Designing a nanobody against a rubrerythrin domain

The target is a rubrerythrin diiron-binding domain-containing protein from Nitrosopumilales.

Target sequence: MPERTLGDNPYNVVHQLTKTLEFLSRVDKYIEDAAKTNNAKFEEMWKIIKTDREKHASLLKEFLVTEMKENRF

Starting nanobody (numbered sequentially, not by an antibody scheme): QVQLAESGGGLVQPGGSLRLSCSASGGSSDFVIMGWYRQAPGKQRELVASIILKGNGDTNYADSVKGRFTISRDNVEKRVYLEMNNLKPEDTAVYYCNAISGYGSYWGQGTQVTVSS

Co-folded model of the target and the binder:
Amino acid sequence: MPERTLGDNPYNVVHQLTKTLEFLSRVDKYIEDAAKTNNAKFEEMWKIIKTDREKHASLLKEFLVTEMKENRF
Amino acid sequence: QVQLAESGGGLVQPGGSLRLSCSASGGSSDFVIMGWYRQAPGKQRELVASIILKGNGDTNYADSVKGRFTISRDNVEKRVYLEMNNLKPEDTAVYYCNAISGYGSYWGQGTQVTVSS
Repeated sequence: MPERTLGDNPYNVVHQLTKTLEFLSRVDKYIEDAAKTNNAKFEEMWKIIKTDREKHASLLKEFLVTEMKENRF
Repeated sequence: QVQLAESGGGLVQPGGSLRLSCSASGGSSDFVIMGWYRQAPGKQRELVASIILKGNGDTNYADSVKGRFTISRDNVEKRVYLEMNNLKPEDTAVYYCNAISGYGSYWGQGTQVTVSS
């Protein structure tokens, strides 16, 4: 069984994708909390941040899949 | 120690179907993505399908299997499946399960799929 044999770049991509997806799993709660207080500015702020982090996740996923296709894992 | 185990391979006629299963055991591991690779004799190993295990479960497929193969997961039991339909002789290969976490890349032992009349 291989242990961690990733080079720094693949490791950094996997790490950041994991952190980004963890954030995205929480952000709907933040939006809901803002909505419960009828605070439209907080609610909109979290929606904007969520959209930006979705773009980051997409970029990281595409790189990860590309590296998998190139047999670099 | 994390171990991956594949099952479900075998001999099938063209046009047939098989379902591969991959289970993870041995310790706690927070995989971000799992996938299936295949390797036919004399060829490079190729990624067949992958599924992101966090978020919305995005999938990716090799062009040669799109519309015929479906990857899916069972988060409760840490299993990943590959449903293979309308199998062709060109699908003959050893199929390997792969899982990736921040700790590294893990591979199963492989399961043989043979499509022959």

Binding has not been measured, and every structure and outcome here is a computer prediction.

1. The first design swaps D58→W/G102→Y/Y103→S in the binder. D58, in CDR2, forms a salt bridge with target K61, while CDR3 residues G102 and Y103 graze target Y11/V14 and E3/R4, respectively. Predicted binding is about unchanged, so the start remains the incumbent, the best design so far. W58 lies against target K61 and V65, Y102 meets target Y11, and S103 makes little contact. The added surface may merely offset the lost salt bridge.

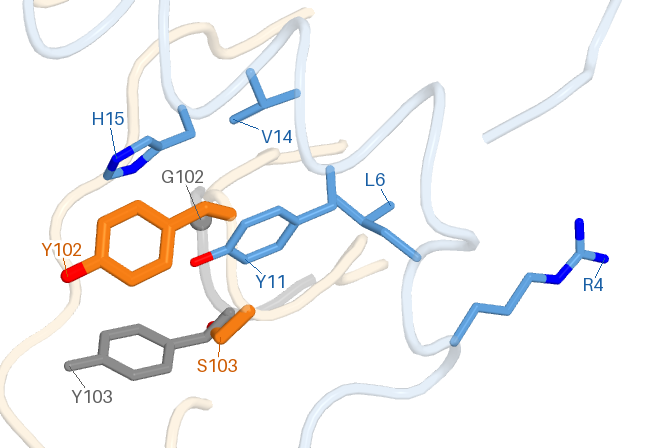
G102→Y/Y103→S near target R4, L6, Y11, V14 and H15, with old side chains gray, new ones orange and target residues blue. These views use one predicted model apiece and draw its polar contacts as dashes; some don't hold up in repeat predictions, and the text doesn't count them.

2. Next comes D30→R/S101→D. D30, in CDR1, sits near the like charge of target E22, and S101, in CDR3, brushes target L6 and V14. The pair is predicted to weaken binding and is dropped. R30 finds no lasting partner, and D101 only skims target V14. Burying an acid beside hydrophobic residues may cost more than relieving the repulsion gains.

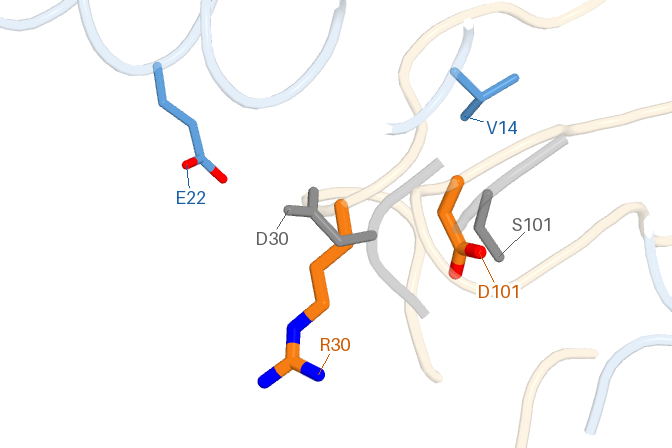
D30→R/S101→D with target V14 and E22.

3. S101→R/G102→K replaces two small CDR3 residues that lightly touch target L6, Y11 and V14. This is predicted to strengthen binding, and it becomes the incumbent. R101 still only grazes the target, but K102 rests against target Y11 and H15. Lysine's long hydrocarbon stem plausibly covers helix surface that glycine cannot reach, though either swap could contribute.

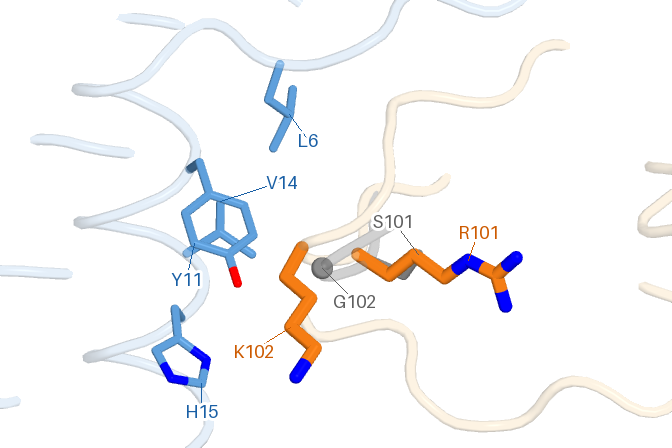
S101→R/G102→K with target L6, Y11, V14 and H15.

4. In K54→M/Y103→W, the CDR2 lysine lies on target T18 and L21, and the tyrosine brushes target T5 and L6. The prediction shows no real change in binding, and the incumbent stays. M54 keeps the lysine's partners, W103 remains loosely placed, and binder V32 gains target V14. The larger ring apparently finds nowhere to settle.

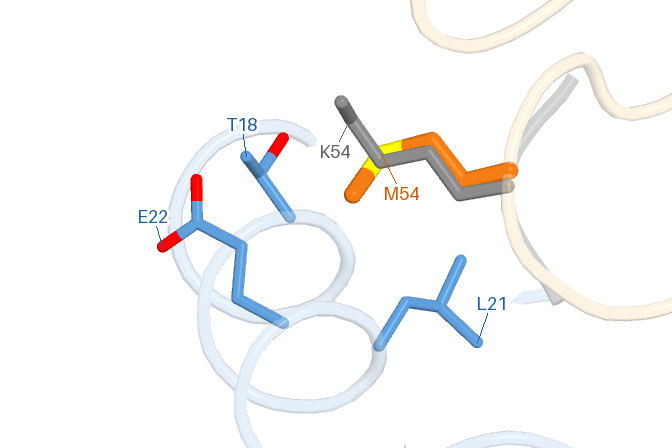
K54→M with target T18, L21 and E22.

5. K54→Q/K102→H exchanges the lysine on target T18 and L21 and the one on target Y11 and H15. Binding is predicted to weaken, so both lysines stay. Q54 retains only target L21. H102 lies against target V14, H15 and T18 and hydrogen-bonds to H15, but leaves Y11. The lost contacts or positive charges may outweigh the new bond.

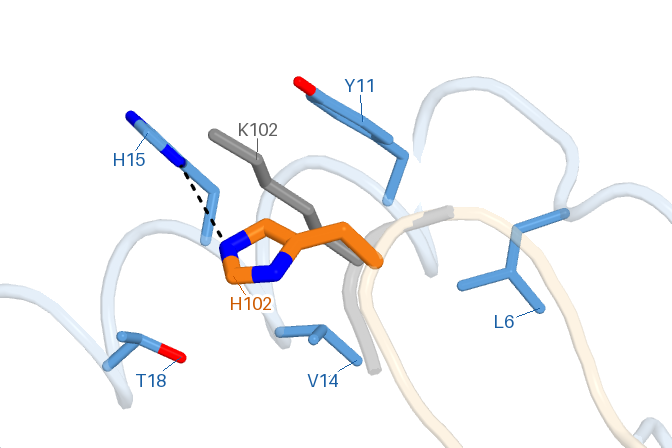
K102→H with target L6, Y11, V14, H15 and T18.

6. Y103→E/G104→A alters CDR3 residues that skim the target's N-terminal loop between R4 and L6. The model predicts weaker binding, and the design is set aside. E103 makes a backbone hydrogen bond with target L6, and A104 meets target E3. However, K102 loses target Y11 and H15, and K54 loses target T18, suggesting a shift that disturbs the grip on the helix.

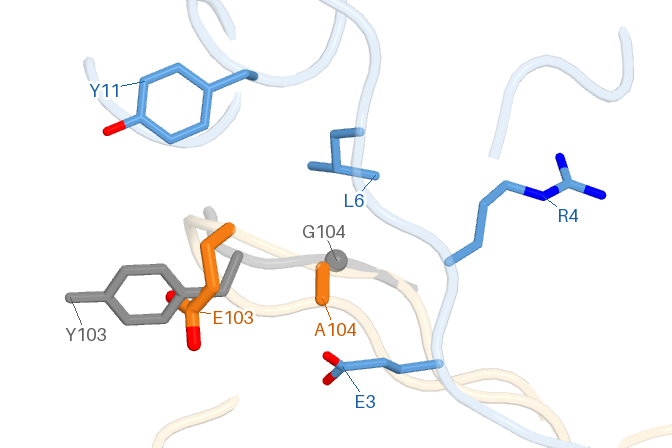
Y103→E/G104→A with target E3, R4, L6 and Y11.

7. Now consider V32→M/S105→E. V32, in CDR1, contacts target L17, while S105, in CDR3, touches target F73 and shares a backbone hydrogen bond with target R4. These swaps are predicted to weaken binding greatly and are discarded. The model cannot place the binder reliably, so new contacts are unknown. Either longer side chain might crowd its site.

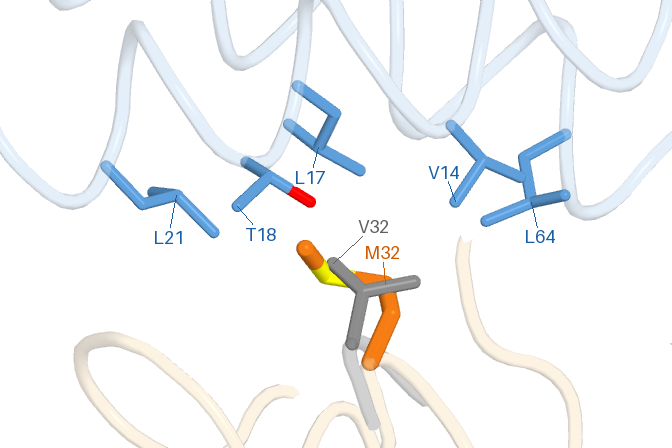
V32→M with target V14, L17, T18, L21 and L64.

8. K54→M/G57→P/Y103→W repeats design 4 with an extra CDR2 swap. K54 contacts target T18 and L21, G57 has no consistent partner, and Y103 grazes target T5 and L6. The combination is predicted to strengthen binding and takes over as incumbent. M54 adds target E22, and W103 settles against target M1 and P2, with a backbone hydrogen bond to T5. P57 stays off the target, yet it alone separates this design from design 4. Proline restricts the backbone, so it may hold CDR2 in a favorable shape.

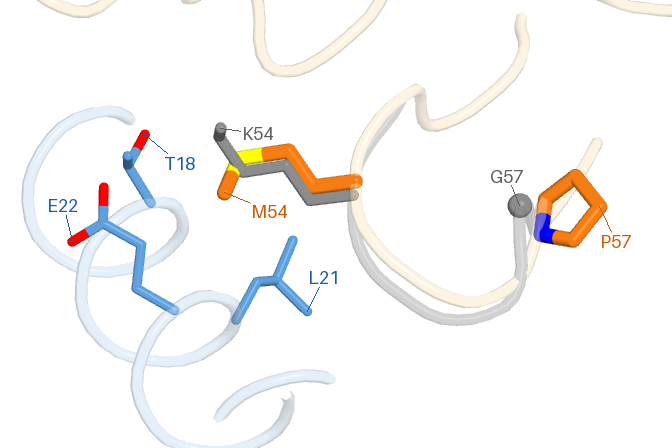
K54→M/G57→P with target T18, L21 and E22.

9. M54→A/W103→Y shrinks the methionine on target T18, L21 and E22 and the tryptophan on target M1, P2 and T5. Predicted binding weakens sharply, and the incumbent stands. A54 reaches only target L21, while Y103 skims the N-terminal loop without the backbone bond. Lost contact surface is the likely cause, though the two shares cannot be separated.

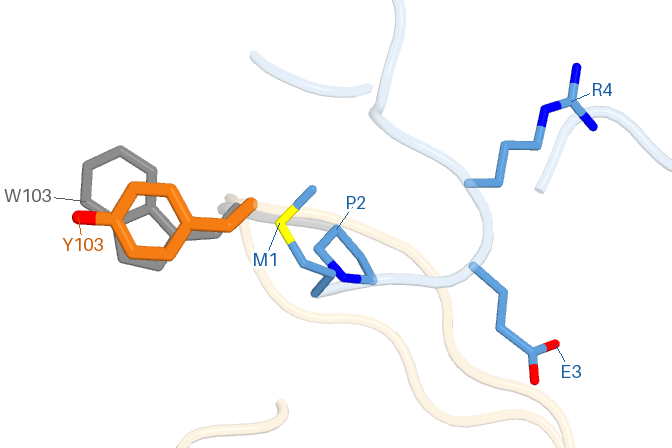
W103→Y with target M1, P2, E3 and R4.

10. S28→T/L53→I makes conservative swaps in CDR1 and CDR2, where neither old residue holds the target. The design is predicted to strengthen binding and becomes the incumbent. The new residues also lack lasting contacts. Elsewhere, R101 gains target P2, and K102 gains target V14 and a hydrogen bond to H15, while M54 loses target E22. Both replacements branch close to the backbone and might steady the loops, but the link to CDR3 is unexplained.

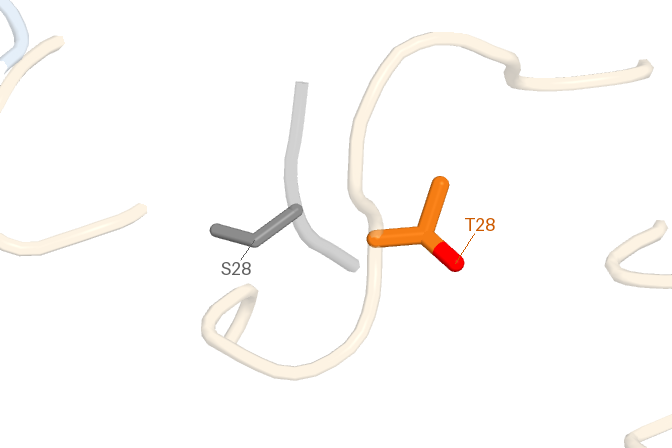
S28→T, with the old binder laid onto the new pose and no target residue near enough to draw.

11. The next swaps are M54→L/I100→W/W103→H. M54 lies on target T18 and L21, I100 in CDR3 sits among target V14, M68 and F73, and W103 holds the target's N-terminal loop and Y11. Much weaker binding is predicted, so none is kept. L54 preserves its contacts and W100 adds target L6 and L64, but H103 makes only glancing contact, and the recent gains of R101 and K102 vanish. The bulky W100 may displace CDR3, or histidine may be too small to replace W103.

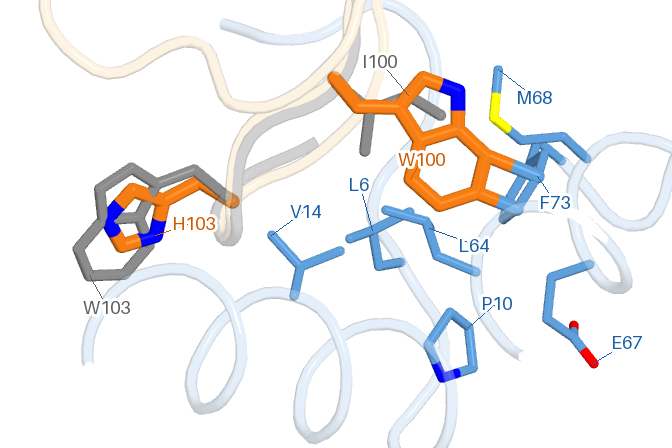
I100→W/W103→H with target L6, P10, V14, L64, E67, M68 and F73.

12. In I52→P/R101→I/G104→E, CDR2 residue I52 leans on target K61, R101 touches target P2, and G104 brushes target T5 and L6. The set is predicted to weaken binding severely and is rejected. No trustworthy arrangement of the complex emerges. Proline could distort CDR2, or either other swap could upset CDR3.

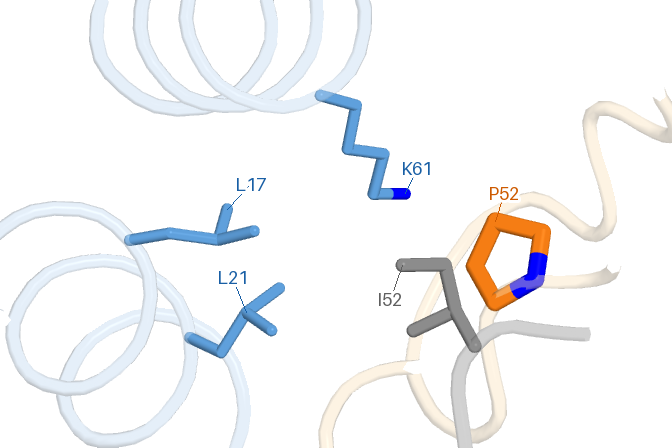
I52→P with target L17, L21 and K61.

13. I52→K/R101→L revisits the residues on target K61 and P2, leaving G104 alone. Predicted binding falls steeply, and the incumbent holds. The binder's placement is again uncertain. A lysine beside target K61 could be repelled, although this design and the previous one also share the loss of R101.

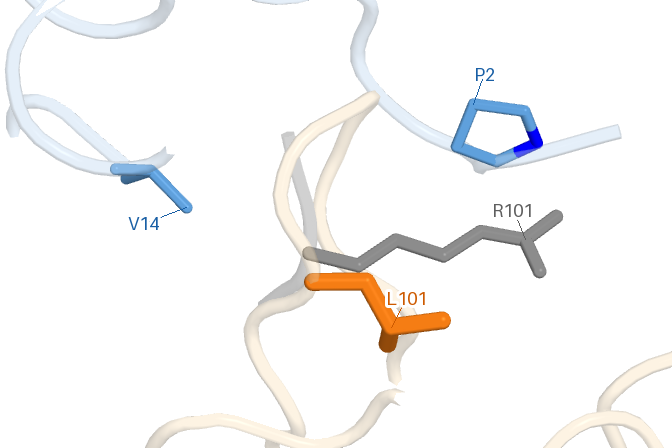
R101→L with target P2 and V14.

14. V32→F/I33→M/K102→F changes the CDR1 residues on target L17 and on L64/M68, along with the lysine on target Y11, V14 and H15. The swaps are predicted to weaken binding drastically and are dropped. The model finds no dependable complex. Phenylalanine cannot make the lysine's side-chain hydrogen bond, and, as in design 7, a larger residue at position 32 may not fit.

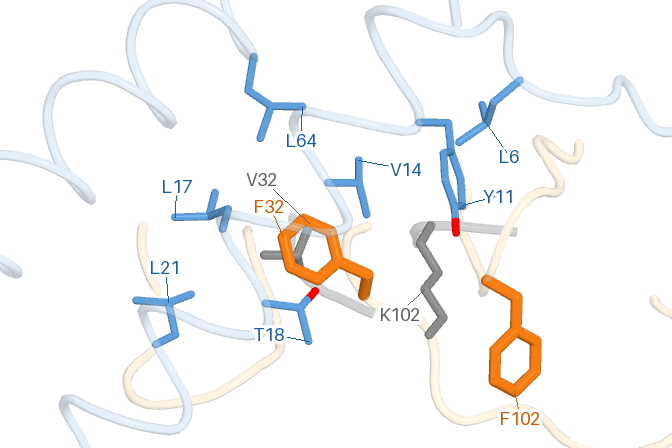
V32→F/K102→F with target L6, Y11, V14, L17, T18, L21 and L64.

15. I100→T/G104→L replaces the isoleucine among target V14, M68 and F73 and the glycine near target T5 and L6. A large loss of binding is predicted, leaving the incumbent in place. T100 loses target M68, and L104 only grazes the N-terminal loop. Despite some new contacts elsewhere, V32, R101 and K102 lose target L17, P2 and Y11, respectively, and framework R45 nears the like charge of target R4. Threonine probably suits this hydrophobic patch poorly, and leucine may constrain CDR3.

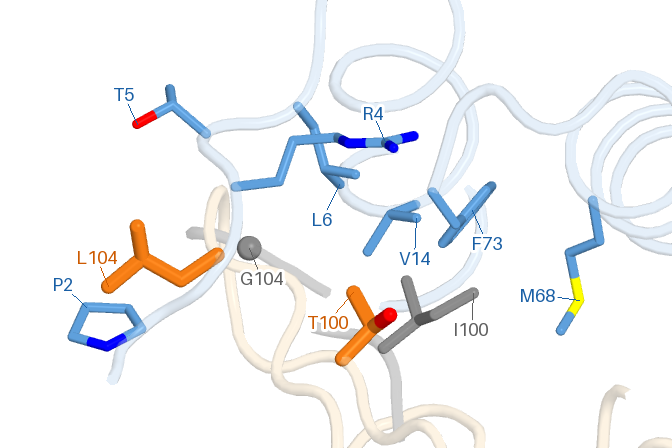
I100→T/G104→L with target P2, R4, T5, L6, V14, M68 and F73.

16. I33→L/G104→I alters the residue on target L64 and M68 and the glycine beside target T5 and L6. This is predicted to weaken binding substantially and is not kept. L33 adds target F73, I104 meets target E3, and CDR2 gains contacts. But V32 leaves target L17, framework L47 leaves target K69, and framework Y37 loses its hydrogen bond to target M68. The binder seems to shift at the expense of these anchors.

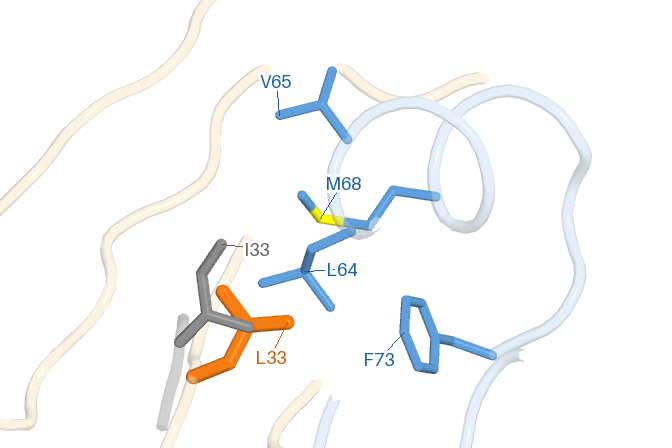
I33→L with target L64, V65, M68 and F73.

Design 10 is the best overall, with a confidently modelled interface and much stronger predicted binding than the start. It carries S28→T/L53→I/K54→M/G57→P/S101→R/G102→K/Y103→W.

Final nanobody: QVQLAESGGGLVQPGGSLRLSCSASGGTSDFVIMGWYRQAPGKQRELVASIIIMGNPDTNYADSVKGRFTISRDNVEKRVYLEMNNLKPEDTAVYYCNAIRKWGSYWGQGTQVTVSS

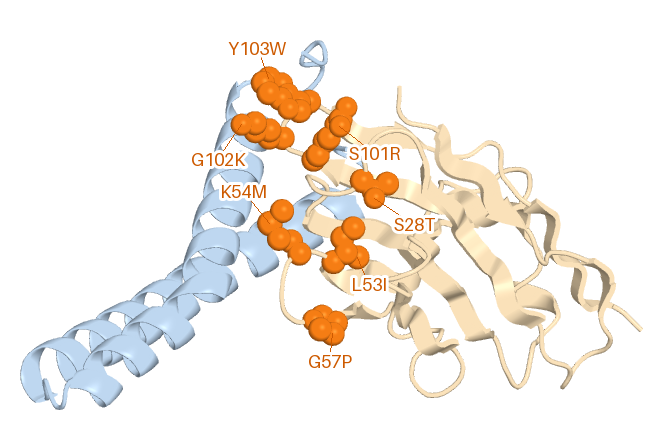
The final complex, with the target pale blue, the binder pale orange and side chains that differ from the start as orange spheres.

For this target, the predictions favor medium-sized aliphatic side chains at the center: binder V32, I33 and I100 cover target V14, L17, L64, M68 and F73. Around them, binder Y37, R45 and N60 hydrogen-bond to target M68, N71 and K69, L47 covers M68 and K69, and I52 and D58 engage K61.

At the edges they favor long side chains, with binder M54 on target T18 and L21, R101 on P2, and K102 on Y11, V14 and H15. The large ring of binder W103 suits the target's N-terminal loop. Away from the interface, they favor P57 and the T28/I53 pair, perhaps for loop shape.

The predictions argue against resizing the central residues, shortening positions 54 and 103, adding acids to CDR3, and replacing I52 or G104. These swaps always come in combinations, so each warning is tentative.